# Changes to a minibinder against ribosomal protein uS8m

The target is small ribosomal subunit protein uS8m from Pezizomycotina.

Target sequence: MGIQQITNMCSHLQNASRARLGLTSLPNTKYNLALALALHRAGFISSITRGGPHPPTPEALMTYEPEPVTSANVATRRLWVGLKYWNEEPVLKELKPISKPSRLVTASLEQLNRVARGFPAGYMKGLQLGECLFVNTDRGVLEVREAVERKVGGLVLCKVK

Starting binder: DKVLEKMLKDFSEYEDAAIDVGIKKGVSYKRIYELLKMAFEMFIHAYAGDNDKKFLKFAKKEKDVLKRLDKRLKKLEKEAEQ

Predicted structure:
């Protein structure tokens, strides 16, 4: 269930940002975590924690701490991300999936380098100022400029601005 | 929407209980507000699940809920200073 998770994550995060939520959750999967970590490194989100799908009791709220994931709770655990705002506008404005279940888009190192420099390559337009591209590589999920620096290509997940 | 109305009613009851606990424990009113804001955002996800249409609809209520909560907590703080 690889790429549908990414498509769903993009739609959900964009919706949460447009609604100006401070905190939102995602299914607790390795793929969602990898992309969330890349978004965090790029500065688009403020925090990543794991927690349950339900709010704590009123008594527990006052000392609330994220719970560790256990084998008994894995299916019910959620990945919680903090959203960022600057001058009351979302830092995470738009997430556009590039690869979809109907069409996977892979890119060579050369293609990624062209896109990062603002030139089209294959099915991809060049990046505009302020845009980031996230790629699933053998080295993990990386922003395109890091992927070029580390000399890897991979499956193009989404464009974010 | 019956699910939205249930969420808002359930949060109202939760809010009452949480404020009482927070005051008894000496938690600041500003902190109680921040914790209840976080809790309401968890309520949205719990009641909407993975349904995008419900999520958007429920999330639109946050501004009004937080405005009412802020007003309530400021009133309680002022009364406690008397």
């Amino acid at each position: 269930m690889g790429i549908q998770q990414i498509t769903n994550m993009c739609s959900h995060l964009q919706n949460a940002s447009r609604a100006r939520l401070g905190l939102t959750s995602l299914p607790n999967t390795k793929y969602n975590l990898a992309l969330a970590l890349a978004l965090h490194r790029a500065g688009f989100i403020s925090s990543i924690t794991r927690g349950g799908p339900h709010p704590p009791t009123p008594e527990a709220l006052m000392t609330y701490e994220p719970e560790p994931v256990t084998s008994a709770n894995v299916a019910t655990r959620r990945l919680w991300v903090g959203l960022k705002y600057w001058n009351e506008e979302p830092v995470l404005k738009e997430l556009k999936p590039i690869s979809k279940p109907s069409r996977l888009v892979t890119a060579s190192l050369e293609q990624l380098n062209r896109v990062a420099r603002g030139f089209p390559a294959g099915y991809m337009k060049g990046l505009q100022l302020g845009e980031c591209l996230f790629v699933n590589t053998d080295r993990g999920v990386l922003e395109v400029r890091e992927a070029v620096e580390r000399k890897v290509g991979g499956l193009v997940l989404c464009k974010v601005k | 929407d019956k699910v939205l109305e249930k969420m808002l009613k359930d949060f109202s009851e939760y809010e009452d209980a949480a404020i009482d606990v927070g005051i008894k424990k000496g938690v600041s009113y500003k902190r109680i507000y921040e914790l209840l804001k976080m809790a309401f955002e968890m309520f949205i996800h719990a009641y909407a699940g993975d349904n995008d249409k419900k999520f958007l609809k429920f999330a639109k209520k946050e501004k009004d809920v937080l405005k009412r909560l802020d007003k309530r907590l400021k009133k309680l703080e002022k009364e406690a200073e008397q």

All structures and effects on binding here are a prediction model's presumably reasonable guesses, not measurements.

## p.Ala18Trp/p.Ala59Asn

With p.Ala18Trp/p.Ala59Asn, the binder's predicted hold on the target loosens sharply. Ala18 in binder helix 1 rests against target Pro58, and Ala59 in helix 3 against target Leu21. The mutant cannot be placed reliably. Tryptophan may be too bulky, or asparagine too polar beside leucine, but the pair does not separate these explanations.

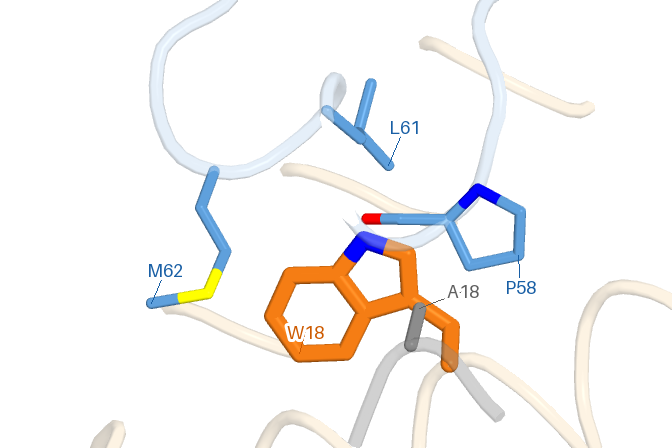
Binder p.Ala18Trp, old side chain gray and new orange, with target Pro58, Leu61 and Met62 in blue. The close-ups each come from a single predicted structure, whose polar contacts are dashed; some don't hold up in repeat predictions, and the text doesn't count them.

## p.Gly22Val/p.Leu56His

The pair p.Gly22Val/p.Leu56His is expected to weaken binding. In helix 1, valine packs against target Met62, which glycine only grazes. In helix 3, histidine gives up leucine's contact with target Asn15. Binder Tyr14 and Ala39 also lose target Leu61, so the new packing may come at the expense of the surrounding fit.

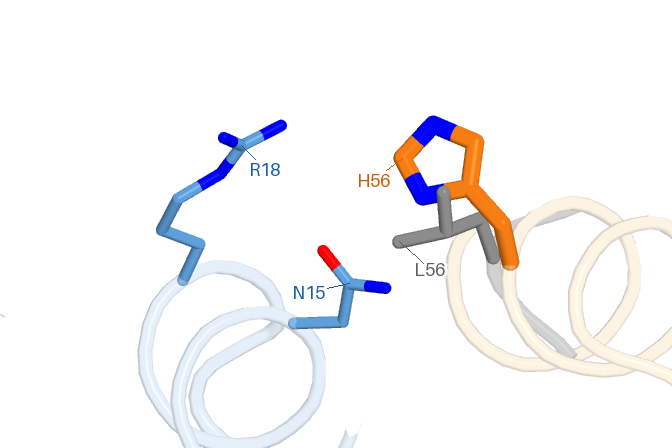
Binder p.Leu56His with target Asn15 and Arg18.

## p.Lys24Arg/p.Glu62Arg

The binder with p.Lys24Arg/p.Glu62Arg is a stronger predicted hit and becomes the working design. Position 24 in helix 1 has no lasting target contact either way. In helix 3, Glu62 merely brushes target Arg20 and Leu21, whereas arginine hydrogen-bonds to the Arg20 backbone and lies against Leu21. Its reach and the removal of a negative charge could explain the gain, though neither change is tested alone.

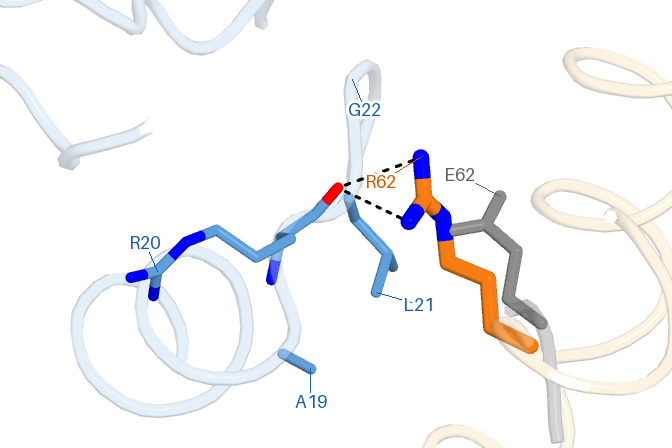
Binder p.Glu62Arg with target Ala19, Arg20, Leu21 and Gly22.

## p.Asp50Glu

Consider p.Asp50Glu: predicted affinity falls relative to the working design. Both acids, in the binder loop between helices 2 and 3, form a salt bridge with target Arg78. The contacts therefore do not explain the loss, although the longer side chain may be harder to hold in place.

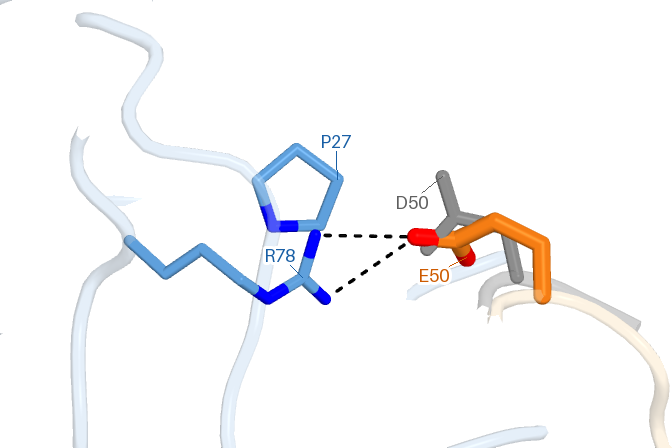
Binder p.Asp50Glu with target Pro27 and Arg78.

## p.His45Asn

If p.His45Asn is made, the binder should bind about equally well in the model. Like histidine, asparagine in helix 2 hydrogen-bonds to target Thr24 and the Ser25 backbone, and packs against Thr24 and Trp80. It trades packing on Ser25 for a side-chain hydrogen bond. Binder Asp52 gains a bond to target Ser11, while binder Met38 loses target Leu23. Either polar side chain apparently suits this strand, and histidine stays.

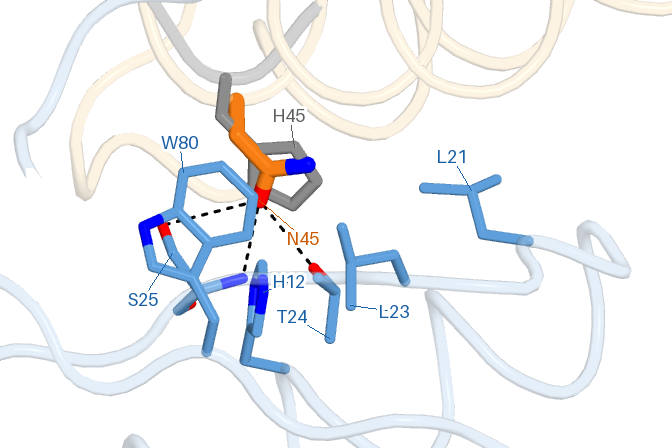
Binder p.His45Asn with target Thr24, Ser25 and Trp80.

## p.Asp50Asn

With p.Asp50Asn, the modelled grip becomes much looser. The amide is nearly the same size as aspartate but uncharged, and the salt bridge to target Arg78 dwindles to a glancing contact. Taken with the glutamate result, this suggests that the loop needs the charge most and also prefers the shorter side chain.

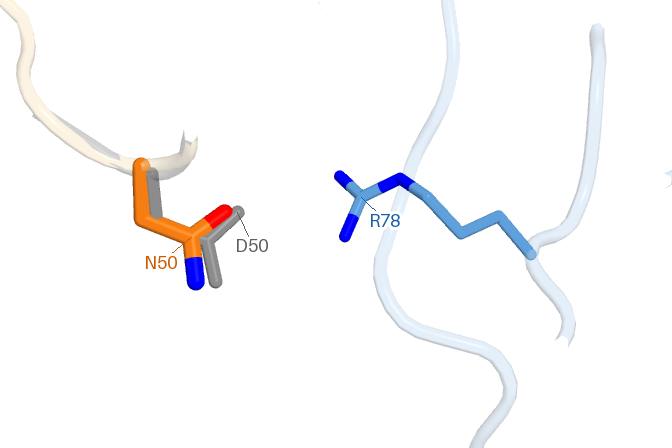
Binder p.Asp50Asn with target Arg78.

## p.Tyr14Ala/p.His45Tyr

The pair p.Tyr14Ala/p.His45Tyr is expected to weaken binding greatly. Tyr14 in helix 1 hydrogen-bonds to the backbone of target Pro56 and lies along Thr57, Pro58 and Leu61; alanine has neither the hydroxyl nor the ring. Tyrosine at binder position 45 might also crowd target Thr24 and Trp80. With no dependable pose, the loss cannot be pinned on either change.

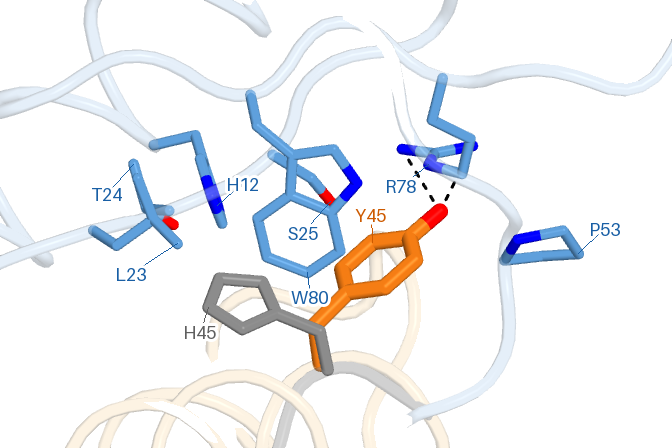
Binder p.His45Tyr with target Thr24, Ser25 and Trp80.

## p.Leu35Phe

The binder with p.Leu35Phe is a weaker predicted hit than the working design. Leu35 in helix 2 meets target Leu61 and Met62. Phenylalanine keeps Leu61 but exchanges Met62 for Pro56 and Ala60. Binder Tyr14 and Ala39 lose target Leu61, and binder Met38 loses target Leu23, suggesting that the ring disturbs an already snug hydrophobic cluster.

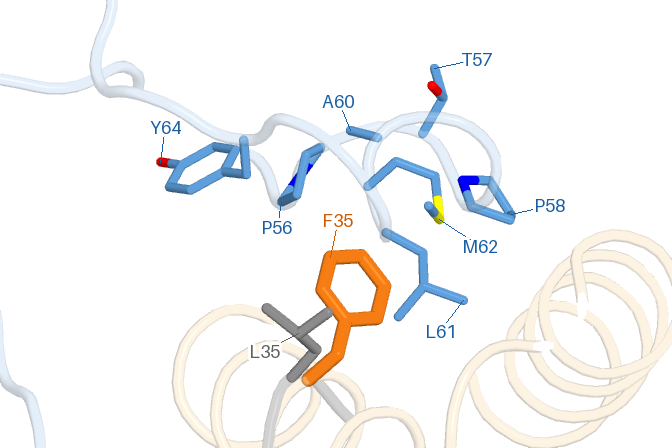
Binder p.Leu35Phe with target Pro56, Ala60, Leu61 and Met62.

## p.Gly22Met

Consider p.Gly22Met, which lowers predicted affinity. Methionine fills out glycine's marginal contact with target Met62, and binder Lys25 joins it there, but binder Val21 loses target Glu59. As with the valine mutant, extra packing accompanies a poorer result. Helix 1 may sit best with no side chain here.

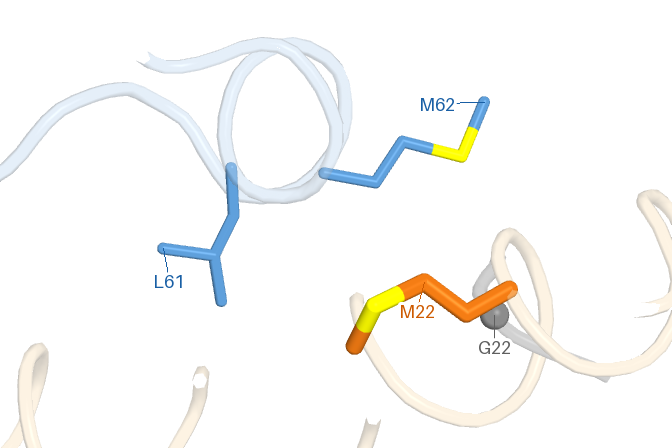
Binder p.Gly22Met with target Leu61 and Met62.

## p.Asp52Glu

If p.Asp52Glu is made, the binder is predicted to bind better, and this mutant becomes the working design. Asp52 in helix 3 scarcely reaches target Ser11. Glutamate hydrogen-bonds to target His12 and Asn15 and packs against His12. The extra methylene, unhelpful at binder position 50, seems here to bring the carboxylate within range of its partners.

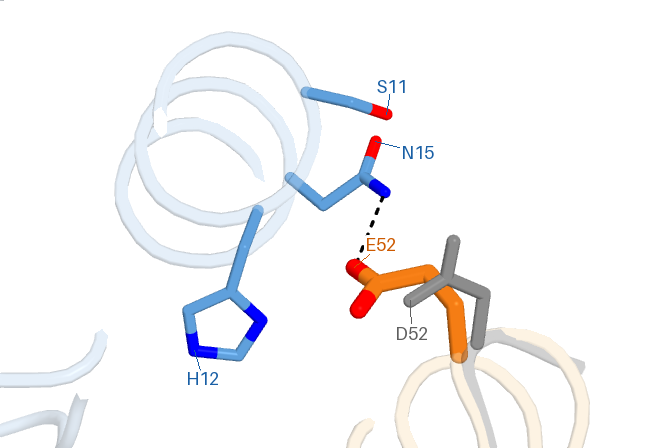
Binder p.Asp52Glu with target Ser11, His12 and Asn15.

## p.Leu36Tyr/p.Phe43Trp

With p.Leu36Tyr/p.Phe43Trp, the computed hold loosens. Both changes enlarge helix 2 residues: Tyr36 adds target Met62 to leucine's contact with Leu61, and Trp43 stays on target Pro55. Binder Arg24 and Lys25 gain salt bridges to target Glu59, but binder Met38, Met42 and Arg62 lose packing on target Leu23, Tyr64 and Arg20, respectively. The added bulk may shift how the binder sits.

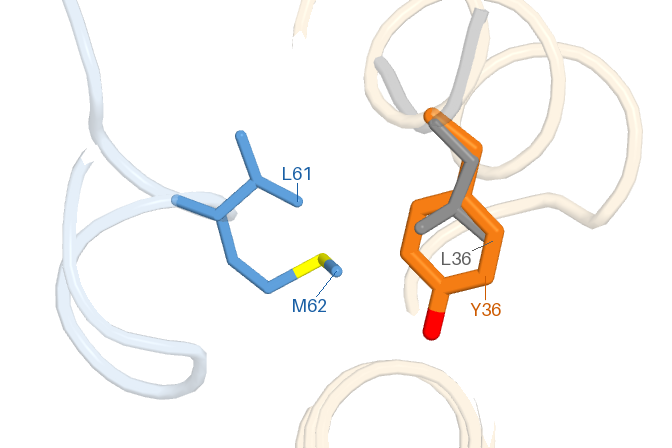
Binder p.Leu36Tyr with target Leu61 and Met62.

## p.Met38Asp/p.Arg62Trp

The pair p.Met38Asp/p.Arg62Trp is expected to weaken binding severely. Met38 in helix 2 packs against target Leu23 and Tyr64, while aspartate only skims Leu23. Trp62 retains the backbone bond to target Arg20 and the contact with Leu21, but no longer packs on Arg20. Replacing methionine with a short, charged group on a hydrophobic surface is the likelier cause, though it is not isolated.

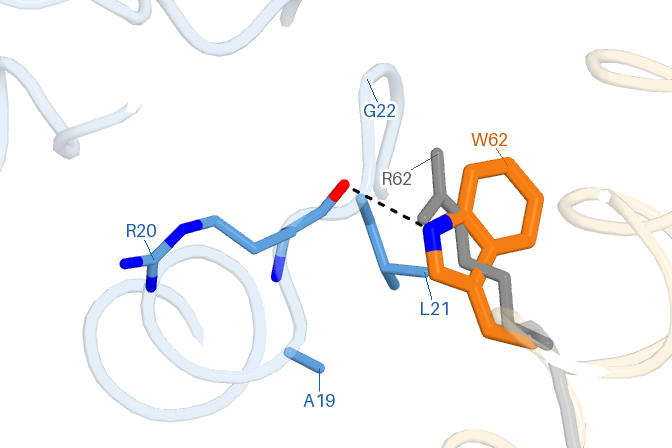
Binder p.Arg62Trp with target Arg20 and Leu21.

## p.Val21Ile/p.Arg62His

The binder with p.Val21Ile/p.Arg62His is a comparable predicted hit, and the working design stands. In helix 1, isoleucine keeps valine's contact with target Glu59 and swaps Met62 for Pro58. His62 stays against target Leu21 but lets go of Arg20. Unless isoleucine compensates, that backbone hydrogen bond appears dispensable, and the earlier gain may owe more to covering Leu21 or removing glutamate.

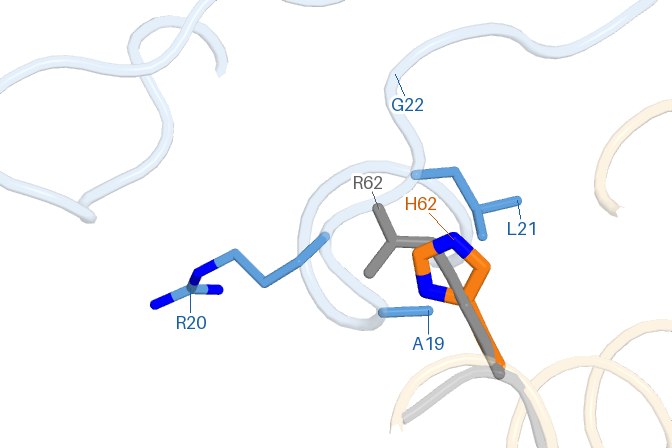
Binder p.Arg62His with target Arg20 and Leu21.

## p.Phe55Thr

Consider p.Phe55Thr: predicted affinity drops steeply. The phenyl ring in helix 3 spans target His12, Asn15, Ala16 and Leu21, whereas threonine makes only a faint contact with Leu21. Binder His45 also loses its bond to the target Ser25 backbone. New salt bridges from binder Arg24 and Lys25 to target Glu59 do not make up the difference, so the ring probably anchors this side of the interface.

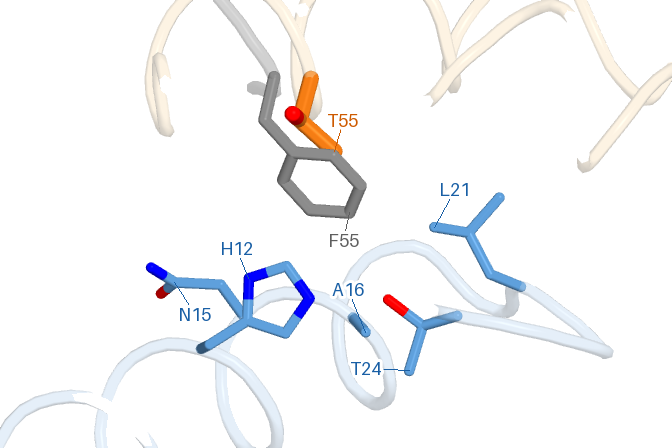
Binder p.Phe55Thr with target His12, Asn15, Ala16 and Leu21.

## p.Glu81Ser

If p.Glu81Ser is made, predicted binding stays about the same. Neither side chain, at the end of helix 3, engages the target consistently, which probably explains the indifference. Glutamate is retained.

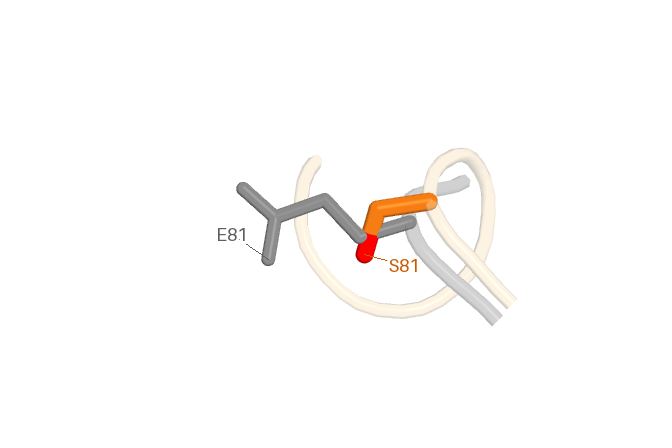
Binder p.Glu81Ser, with no target residue close enough to be drawn.

## p.Leu35Val/p.His45Asn

With p.Leu35Val/p.His45Asn, the modelled hold is essentially unchanged, and neither change is kept. Valine preserves leucine's contacts with target Leu61 and Met62, and asparagine again bonds to target Thr24 and Ser25. Binder Leu36 loses target Leu61, and binder Met38 and Met42 lose target Tyr64, without evident cost. Since asparagine alone is neutral, position 35 seems to accept a smaller aliphatic group more readily than a ring.

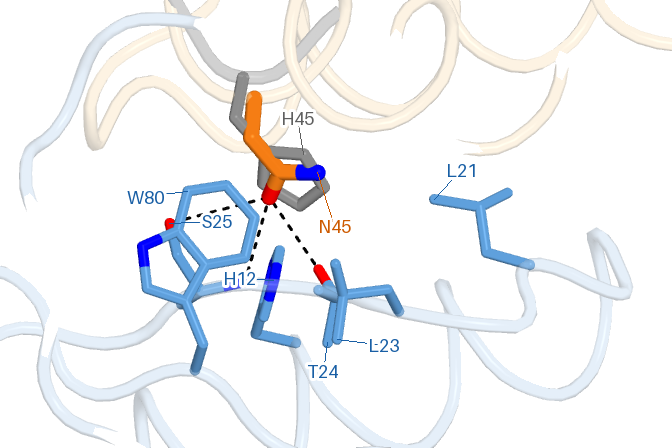
Binder p.His45Asn with target Thr24, Ser25 and Trp80.

## p.Glu52Leu/p.Phe55Leu

The pair p.Glu52Leu/p.Phe55Leu is expected to weaken binding substantially. Leu52 touches target Asn15 but cannot replace glutamate's hydrogen bonds to His12 and Asn15. Leu55 keeps only target Leu21 from the ring's footprint, and binder His45 loses target Ser25. Both changes remove contacts with the same target helix, so either or both could be responsible.

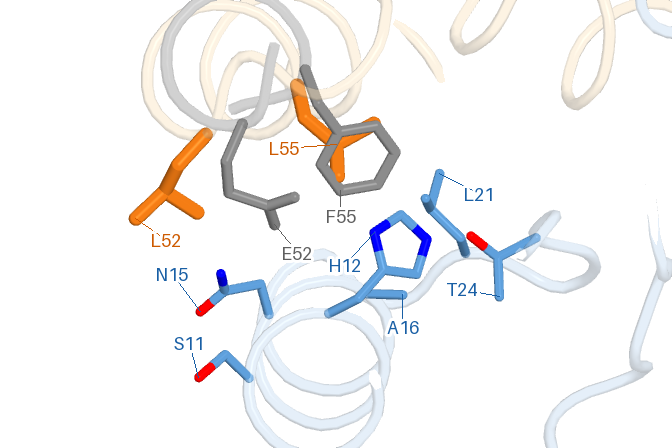
Binder p.Glu52Leu/p.Phe55Leu with target His12, Asn15, Ala16 and Leu21.

## The final design and what the target wants

The best design carries p.Lys24Arg/p.Asp52Glu/p.Glu62Arg. It is predicted to bind far better than the starting binder, with a confidently modelled interface.

Final sequence: DKVLEKMLKDFSEYEDAAIDVGIRKGVSYKRIYELLKMAFEMFIHAYAGDNEKKFLKFAKKRKDVLKRLDKRLKKLEKEAEQ

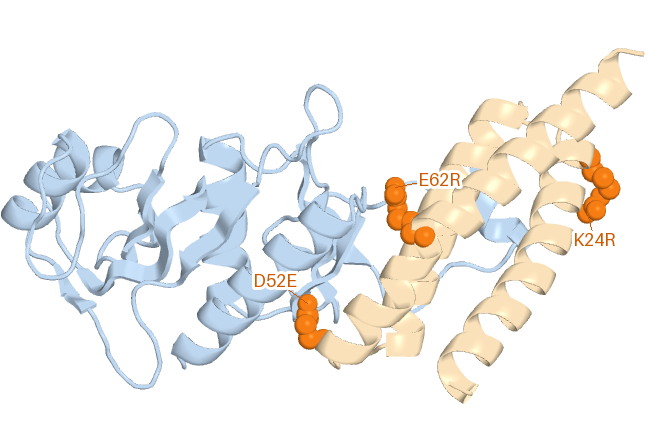
The final complex, target pale blue and binder pale orange, with side chains that differ from the start as orange spheres.

The clearest predicted preferences are for a large ring at binder position 55, across target His12, Asn15, Ala16 and Leu21; a short acid at 50, facing target Arg78; and the longer acid at 52, reaching target His12 and Asn15. Binder position 45 accepts histidine or asparagine to hydrogen-bond with target Thr24 and Ser25. At 62, arginine and perhaps histidine appear to suit the target's Arg20–Leu21 loop, though the evidence comes only from paired changes.

Along target Pro55 to Tyr64, the predictions favor keeping the existing, largely hydrophobic surface: binder Tyr14, Ala18, Leu36, Met38, Met42 and Phe43, with leucine or valine at 35 and glycine at 22. Several of these are tested only in pairs, and Met42 not at all. The models generally disfavor added bulk here, even when it creates contacts, as well as neutralizing binder Asp50 or shrinking binder Phe55.